# Designing a minibinder against a bacterial DUF2271 domain-containing protein

The target is a bacterial DUF2271 domain-containing protein.

Target sequence: MQKKPWDSSLELLINFELSAPTQGFYRRPYVAVWIEDKEGSPVRTLELWYQQGRGVRWLRHLSAWLRGEQLRKLADGGDLTATASSPTRQPGKYSVAWDGKDDMKKLASQGEYFIAIEVAQEHGPYELLRKGFPLTNKPLKADLGGNSQIKSASIELRKKR

Starting binder sequence: MSAKELLAQLFREIAKEQKKKLSPKEYKELLKEMRPWFKVFYLALKRKVRRNGEISEEEIDKRAEAMGELASELFNSDKEYLIKMFKKMLKAL

Computed backbone of the complex, before any changes:
């Protein structure tokens, strides 16, 4: 079956809220947000929050993202940590838009994908939220739920503004 | 033998050899680590071949070397043997 290209006038809006600490010591978590294809191969890294320069060893805490990055490097080369990363952030609400392009800037085909949000605290809790969704040219709104470190997450497939 | 079956056989060989060197606790942790990495290596075998339908000898050599280096580092295993095995798997696809 031939795959239909996705419509470049659309975007996937990803909303998530990092939980505030309830008890104990808190460090701002390392966070990764990325898209996988239906087989689990990485498609696009959207967010990677860690401290460059001294935070390389802490990428091991983002173990699911790191394994996908190793797969991408085996196939395409390069290193996303230098170009995709930004500082860690406080608890709160965040929005990320995916333009439908993979890490090589090629537009994705329609089909089944996963959104992944991984949150890891230094010497603290770890969570991975990973949910499937259909990438089509039709509107979509979906609640992704949450976990102990992600109070809520949702996606919306919409026309770019 | 399919590339997936060859990979499974290779992972069993690695586990068998490491069992001789590791404590029972270390071995248990190795097995836990190997499970998610199996998927990574399997997808690496499939990714370019499926999309292109054909992969050059040069790209096979580069991919096999990279895969062998990574697996050798992860599992403390003979790099040259792993490169040979990954090359065999890539050619089987």
């Amino acid at each position: 079956m031939q795959k239909k290209p996705w419509d470049s006038s659309l975007e996937l809006l990803i909303n998530f809220e990092l939980s505030a600490p309830t008890q104990g010591f808190y460090r701002r978590p390392y966070v990764a947000v990325w898209i996988e294809d239906k087989e689990g191969s990485p498609v696009r890294t959207l967010e990677l929050w860690y401290q460059q320069g001294r935070g390389v060893r802490w990428l091991r805490h983002l173990s699911a993202w790191l394994r996908g990055e190793q797969l991408r490097k085996l196939a395409d080369g390069g290193d996303l940590t230098a170009t995709a990363s930004s500082p860690t952030r406080q608890p709160g609400k965040y929005s990320v838009a995916w333009d439908g392009k993979d890490d090589m800037k090629k537009l994705a085909s329609q089909g089944e994908y996963f959104i992944a949000i991984e949150v890891a605290q230094e010497h603290g809790p770890y969570e991975l939220l990973r949910k499937g969704f259909p990438l089509t040219n039709k509107p979509l709104k979906a609640d992704l739920g949450g976990n102990s470190q992600i109070k809520s997450a949702s996606i919306e497939l919409r026309k770019k503004r | 033998m399919s590339a997936k079956e060859l990979l499974a056989q290779l992972f069993r060989e690695i586990a068998k050899e490491q069992k001789k060197k590791l404590s029972p606790k270390e071995y248990k942790e190795l097995l836990k680590e190997m499970r998610p990495w199996f998927k990574v290596f399997y997808l690496a075998l499939k990714r370019k071949v499926r999309r292109n339908g054909e992969i050059s000898e040069e790209e096979i050599d580069k991919r096999a070397e990279a895969m062998g280096e990574l697996a050798s580092e992860l599992f403390n295993s003979d790099k040259e043997y792993l490169i040979k095995m990954f090359k065999k798997m890539l050619k089987a696809l």

All structures and binding effects here are computed predictions, not measurements.

## Variant 1

What happens with alanine in place of the binder's Leu30 and phenylalanine in place of Leu70? Leu30 has no steady target contact, while Leu70 rests against the target's Gln70.

Prediction: The pair is advantageous and becomes the baseline. Phe70 reaches both Gln70 and Leu74 of the target. Binder Phe41, Ala44 and Arg47 gain contacts with target Leu74, Leu71 and Ser41 respectively, though binder Arg63 loses a hydrogen bond. The larger ring may cover this nonpolar patch better, but neither mutation is tested alone.

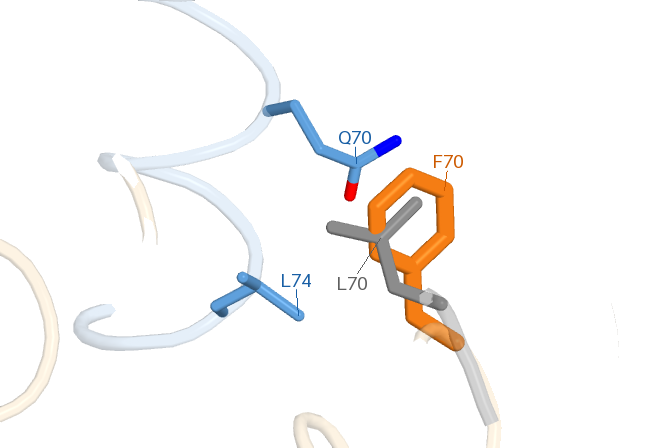
Phenylalanine (orange) in place of the binder's Leu70 (gray), with target Gln70 and Leu74 (blue). Each close-up shows one of several predicted models, with close polar atoms joined by dashes; the text follows the consensus of the predictions, so the two can differ.

## Variant 2

The binder's Trp37 lies against target Arg67 and Gln70, and its Tyr81 has no lasting partner on the target. How do tyrosine in place of Trp37 and lysine in place of Tyr81 fare?

Prediction: They are severely damaging, and no reliable bound arrangement emerges. Tyrosine may cover too little surface, or losing Tyr81 may unsettle the binder's fold.

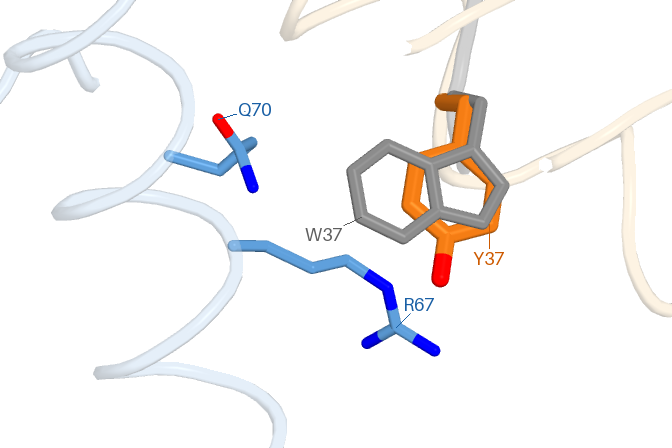
Tyrosine in place of Trp37, overlaid on the baseline's pose, with target Arg67 and Gln70.

## Variant 3

What about methionine in place of the binder's Phe70 and tyrosine in place of Leu90? Only Phe70 steadily touches the target, at Gln70 and Leu74.

Prediction: The combination is severely damaging. Met70 keeps both neighbors, but packing is lost between binder Phe41 and target Leu74, and between binder Arg47 and target Asp76. A flexible chain may support the interface less well than a ring, though Tyr90 could also be responsible.

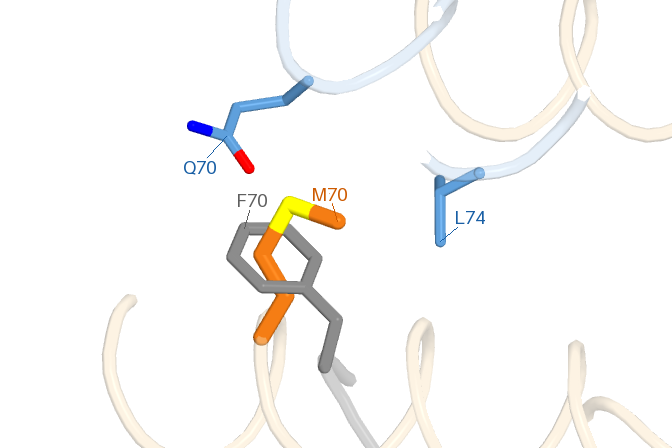
Methionine in place of Phe70, with target Gln70 and Leu74.

## Variant 4

The binder's Pro36 touches target Arg67, while its Val49 makes no regular target contact. What follows from leucine in place of Pro36 and lysine in place of Val49?

Prediction: This is advantageous, and both mutations join the baseline. Leu36 still meets Arg67. Binder Lys46 now packs against target Glu39, and binder Lys48 hydrogen-bonds to the backbone of target Ala75, while binder Ala44 leaves target Leu74. Leucine may make a more regular helix than proline, and Lys49 may complement the target's acidic residues from a distance.

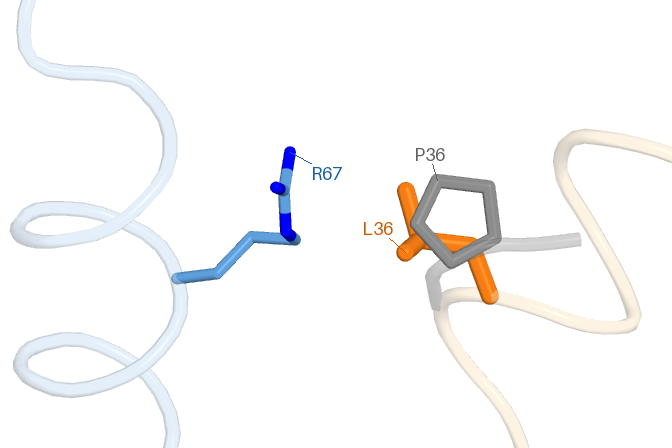
Leucine in place of Pro36, with target Arg67.

## Variant 5

How does the binder respond to glutamate in place of Leu36 and isoleucine in place of Met67? The outgoing residues contact target Arg67 and Leu74, respectively.

Prediction: The change is damaging. Glu36 only grazes Arg67, despite their opposite charges. Ile67 keeps Leu74, but binder Lys46 loses its packing against target Glu39, and binder Lys48 releases target Ala75. Either mutation might shift the helices enough to loosen these contacts.

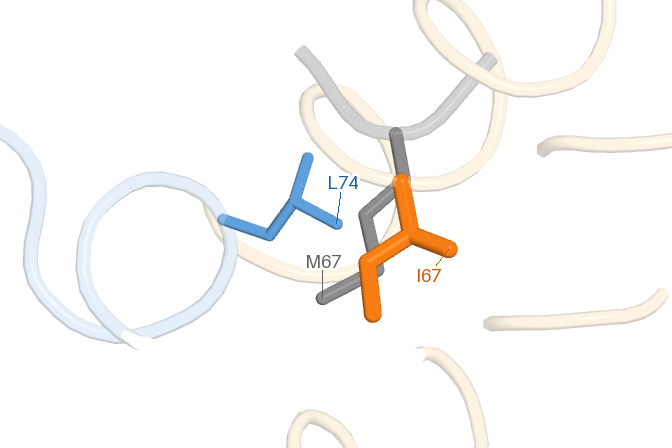
Isoleucine in place of Met67, with target Leu74.

## Variant 6

Binder Leu36 sits against target Arg67, and binder Phe70 against target Gln70 and Leu74. What should we expect from alanine in place of Leu36 and methionine in place of Phe70?

Prediction: Together they are severely damaging, leaving the binder's placement uncertain. Trimming two nonpolar contacts at once plausibly removes too much packing.

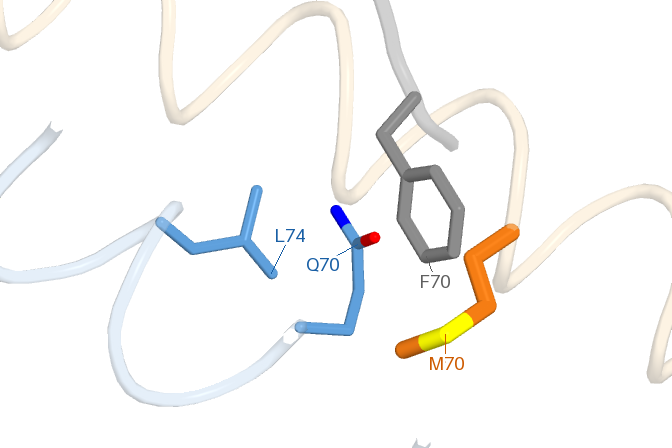
Methionine in place of Phe70, overlaid on the baseline's pose, with target Gln70 and Leu74.

## Variant 7

What of aspartate in place of the binder's Trp37 and isoleucine in place of Lys48? Trp37 covers target Arg67 and Gln70, and Lys48 hydrogen-bonds to the backbone of target Ala75.

Prediction: The pair is tolerated, performing about as well as the baseline, which stays. Asp37 forms a salt bridge with Arg67, Ile48 leans on Ala75, and binder Arg51 takes over the backbone hydrogen bond. The new interactions may offset the lost ones.

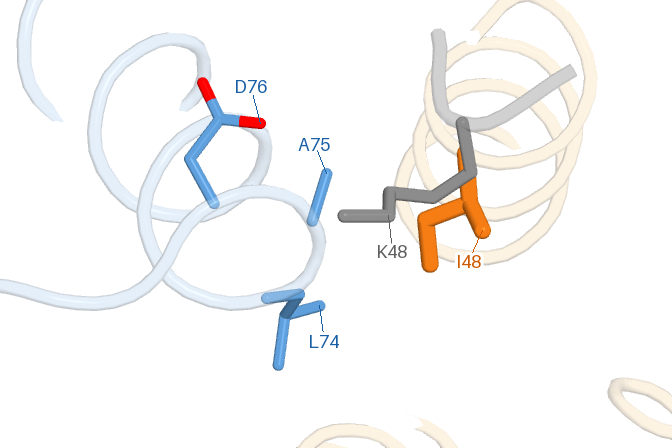
Isoleucine in place of Lys48, with target Leu74, Ala75 and Asp76.

## Variant 8

The binder's Ala44 and Met67 meet target Leu71 and Leu74, respectively. Where do serine in place of Ala44 and isoleucine in place of Met67 lead?

Prediction: The result is severely damaging. Ser44 hydrogen-bonds to the backbone of Leu71 and Ile67 retains Leu74, yet binder Phe41, Lys46 and Lys48 all lose interactions. A hydroxyl may suit this nonpolar spot poorly, or branched isoleucine, also present in variant 5, may disturb helix packing.

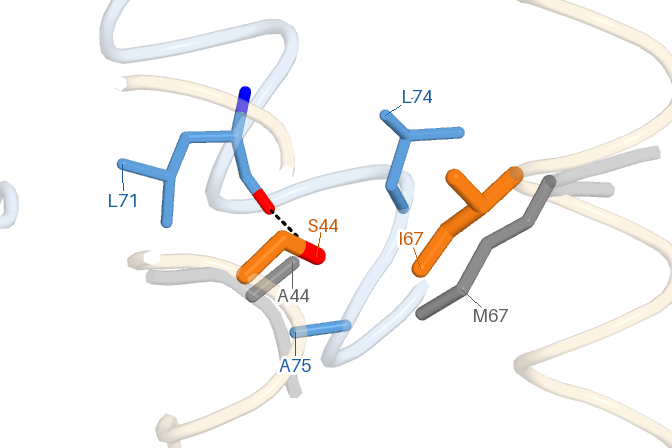
Serine in place of Ala44 and isoleucine in place of Met67, with target Leu71, Leu74 and Ala75.

## Variant 9

Binder Val40 touches target Leu71. Binder Arg47 hydrogen-bonds to the target's Ser41 and Pro42 backbone, rests on its Ala75 and forms a salt bridge with its Asp76. What happens with isoleucine in place of Val40 and asparagine in place of Arg47?

Prediction: These mutations are severely damaging, and no trustworthy complex results. Short, neutral asparagine probably cannot reproduce arginine's network, although crowding by Ile40 may contribute.

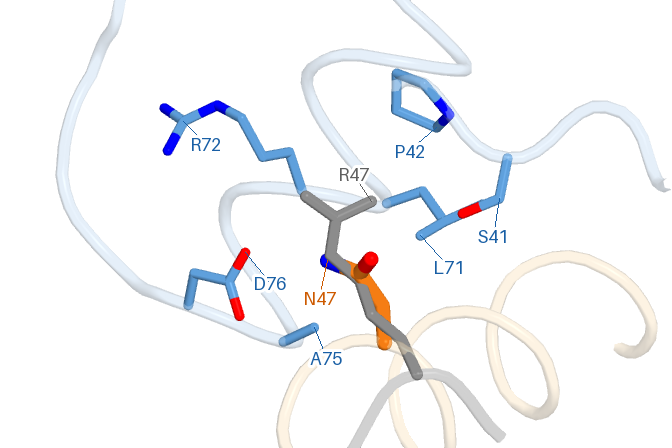
Asparagine in place of Arg47, overlaid on the baseline's pose, with target residues including Ser41, Pro42, Ala75 and Asp76.

## Variant 10

How would tyrosine in place of the binder's Phe41 and lysine in place of Glu59 perform? Phe41 presses against target Leu74, while Glu59 just brushes target Ala75.

Prediction: The effect is severely damaging, with no dependable binding position. Burying tyrosine's hydroxyl beside leucine could be costly, but the charge reversal cannot be ruled out.

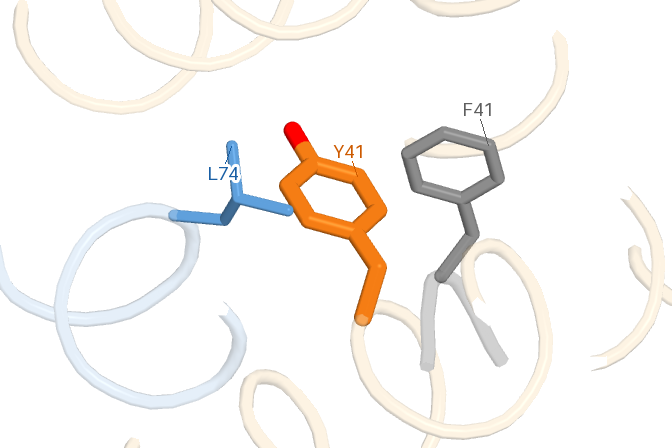
Tyrosine in place of Phe41, overlaid on the baseline's pose, with target Leu74.

## Variant 11

Neither Glu26 nor Glu73 of the binder steadily contacts the target. What does lysine in place of each do?

Prediction: The double mutation is advantageous and enters the baseline. Neither lysine gains a steady partner, so contacts do not explain the result. A more positive binder might better complement the target's acidic Asp37, Glu39 and Asp76.

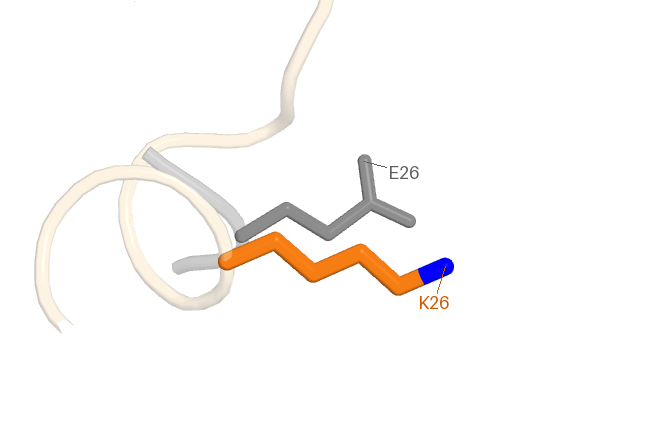
Lysine in place of Glu26, with no target residue near enough to draw.

## Variant 12

What comes of glycine in place of the binder's Leu36 and methionine in place of Phe70? Leu36 currently meets target Arg67, and Phe70 spans target Gln70 and Leu74.

Prediction: This pairing is damaging. Gly36 scarcely reaches Arg67, while Met70 keeps both partners. Glycine probably costs packing and helix stability, though every variant with Met70 falls behind, which also casts suspicion on losing the ring.

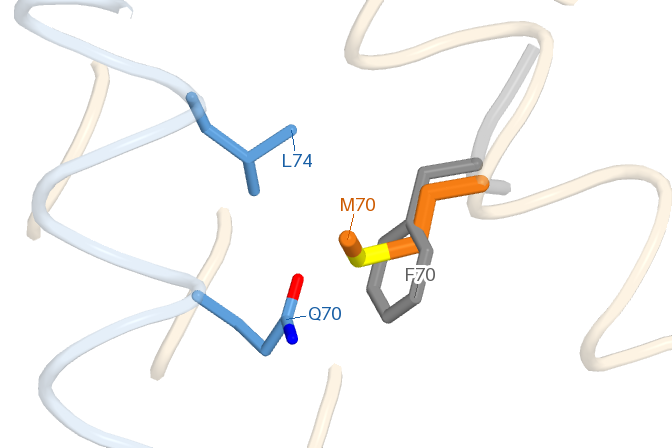
Methionine in place of Phe70, beside target Gln70 and Leu74.

## Variant 13

Binder Leu43 contacts target Leu71. Arg51, in a binder loop, pairs with target Asp76 and lies against target Met104. How do phenylalanine in place of Leu43 and asparagine in place of Arg51 turn out?

Prediction: They are severely damaging. Phe43 keeps Leu71, but Asn51 has no steady target contact. Binder Ala44 also loses Leu71, and binder Lys46 loses its salt bridge to target Glu39. Lost charge pairing and crowding by the ring are both plausible causes.

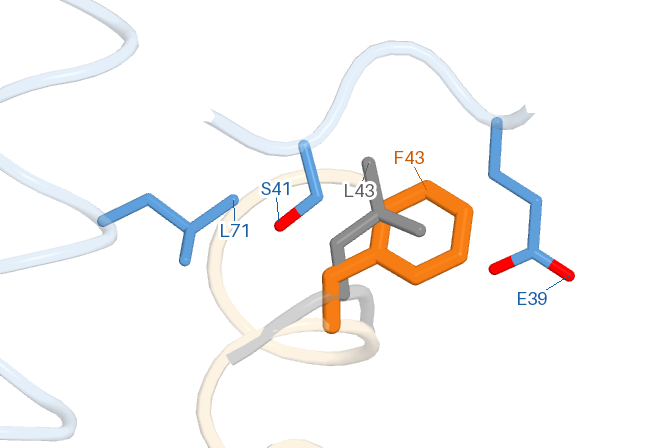
Phenylalanine in place of Leu43, with target Glu39, Ser41 and Leu71.

## Variant 14

What if the binder has glutamine in place of Lys48 and leucine in place of Phe70? Lys48 hydrogen-bonds to the backbone of target Ala75, and Phe70 covers target Gln70 and Leu74.

Prediction: The exchange is damaging. Both new residues only skim those partners. Binder Arg51 and Arg63 lose contacts with target Met104 and Lys73, although binder Leu43 and Ala44 gain some packing. The smaller side chains probably lack the necessary reach.

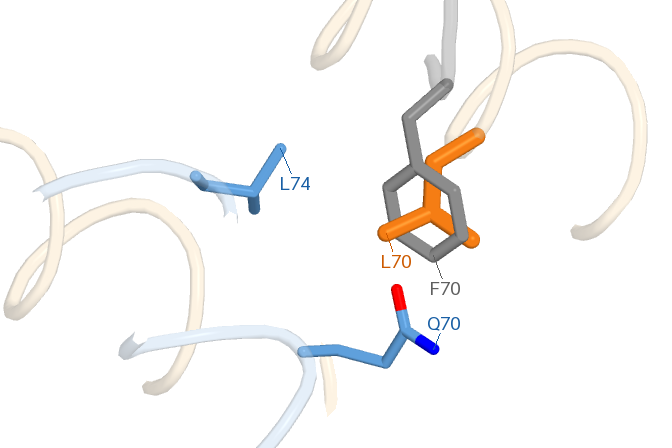
Leucine in place of Phe70, with target Gln70 and Leu74.

## Variant 15

Binder Arg50 forms salt bridges with target Asp37 and Glu39, while binder Phe70 rests on target Gln70 and Leu74. What do histidine in place of Arg50 and serine in place of Phe70 bring?

Prediction: The pair is severely damaging, and the binder cannot be placed with confidence. Mostly neutral histidine likely forfeits the salt bridges, and serine offers little nonpolar surface.

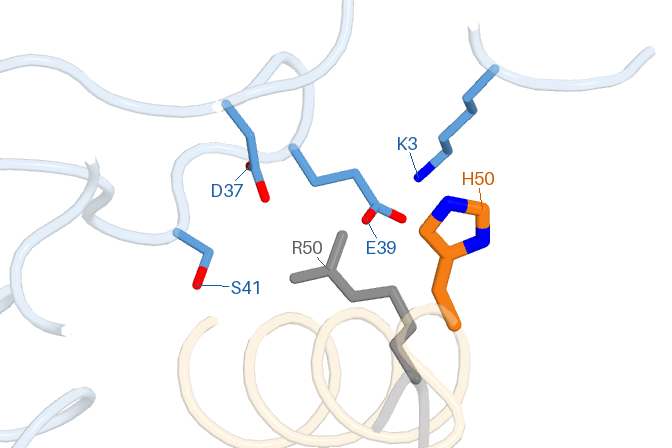
Histidine in place of Arg50, overlaid on the baseline's pose, with target Lys3, Asp37, Glu39 and Ser41.

## What the target wants

The best design is variant 11, predicted to be far better than the start. It carries Lys26, Ala30, Leu36, Lys49, Phe70 and Lys73.

Final binder sequence: MSAKELLAQLFREIAKEQKKKLSPKKYKEALKEMRLWFKVFYLALKRKKRRNGEISEEEIDKRAEAMGEFASKLFNSDKEYLIKMFKKMLKAL

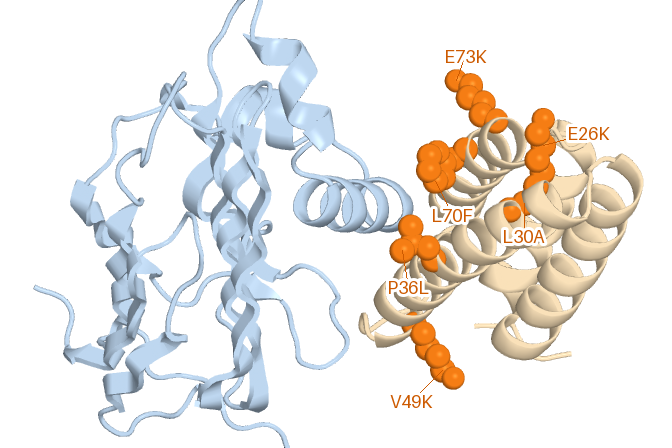
The final complex, with the target pale blue, the binder pale orange and mutated side chains as orange spheres.

The predictions favor nonpolar coverage of the target helix bearing Arg67, Gln70, Leu71 and Leu74. The binder supplies this through Leu36, Trp37, Val40, Phe41, Leu43 and a small Ala44 on its second helix, with Met67 and an aromatic Phe70 on its third. Aspartate at binder position 37 is tolerated alongside Ile48.

They also favor long, positive side chains. Binder Lys46, Arg47, Arg50 and Arg51 engage the target's acidic cluster of Asp37, Glu39 and Asp76, while binder Lys48 and Arg63 hydrogen-bond to the target's backbone. Extra positive charge outside the interface may help.

Because the mutations come in pairs, individual lessons remain inferences. The predictions argue against replacing the binder's Phe70, shrinking or charging Leu36, putting isoleucine at position 67, adding hydroxyls at 41 or 44, and swapping Arg47, Arg50 or Arg51 for shorter, neutral residues.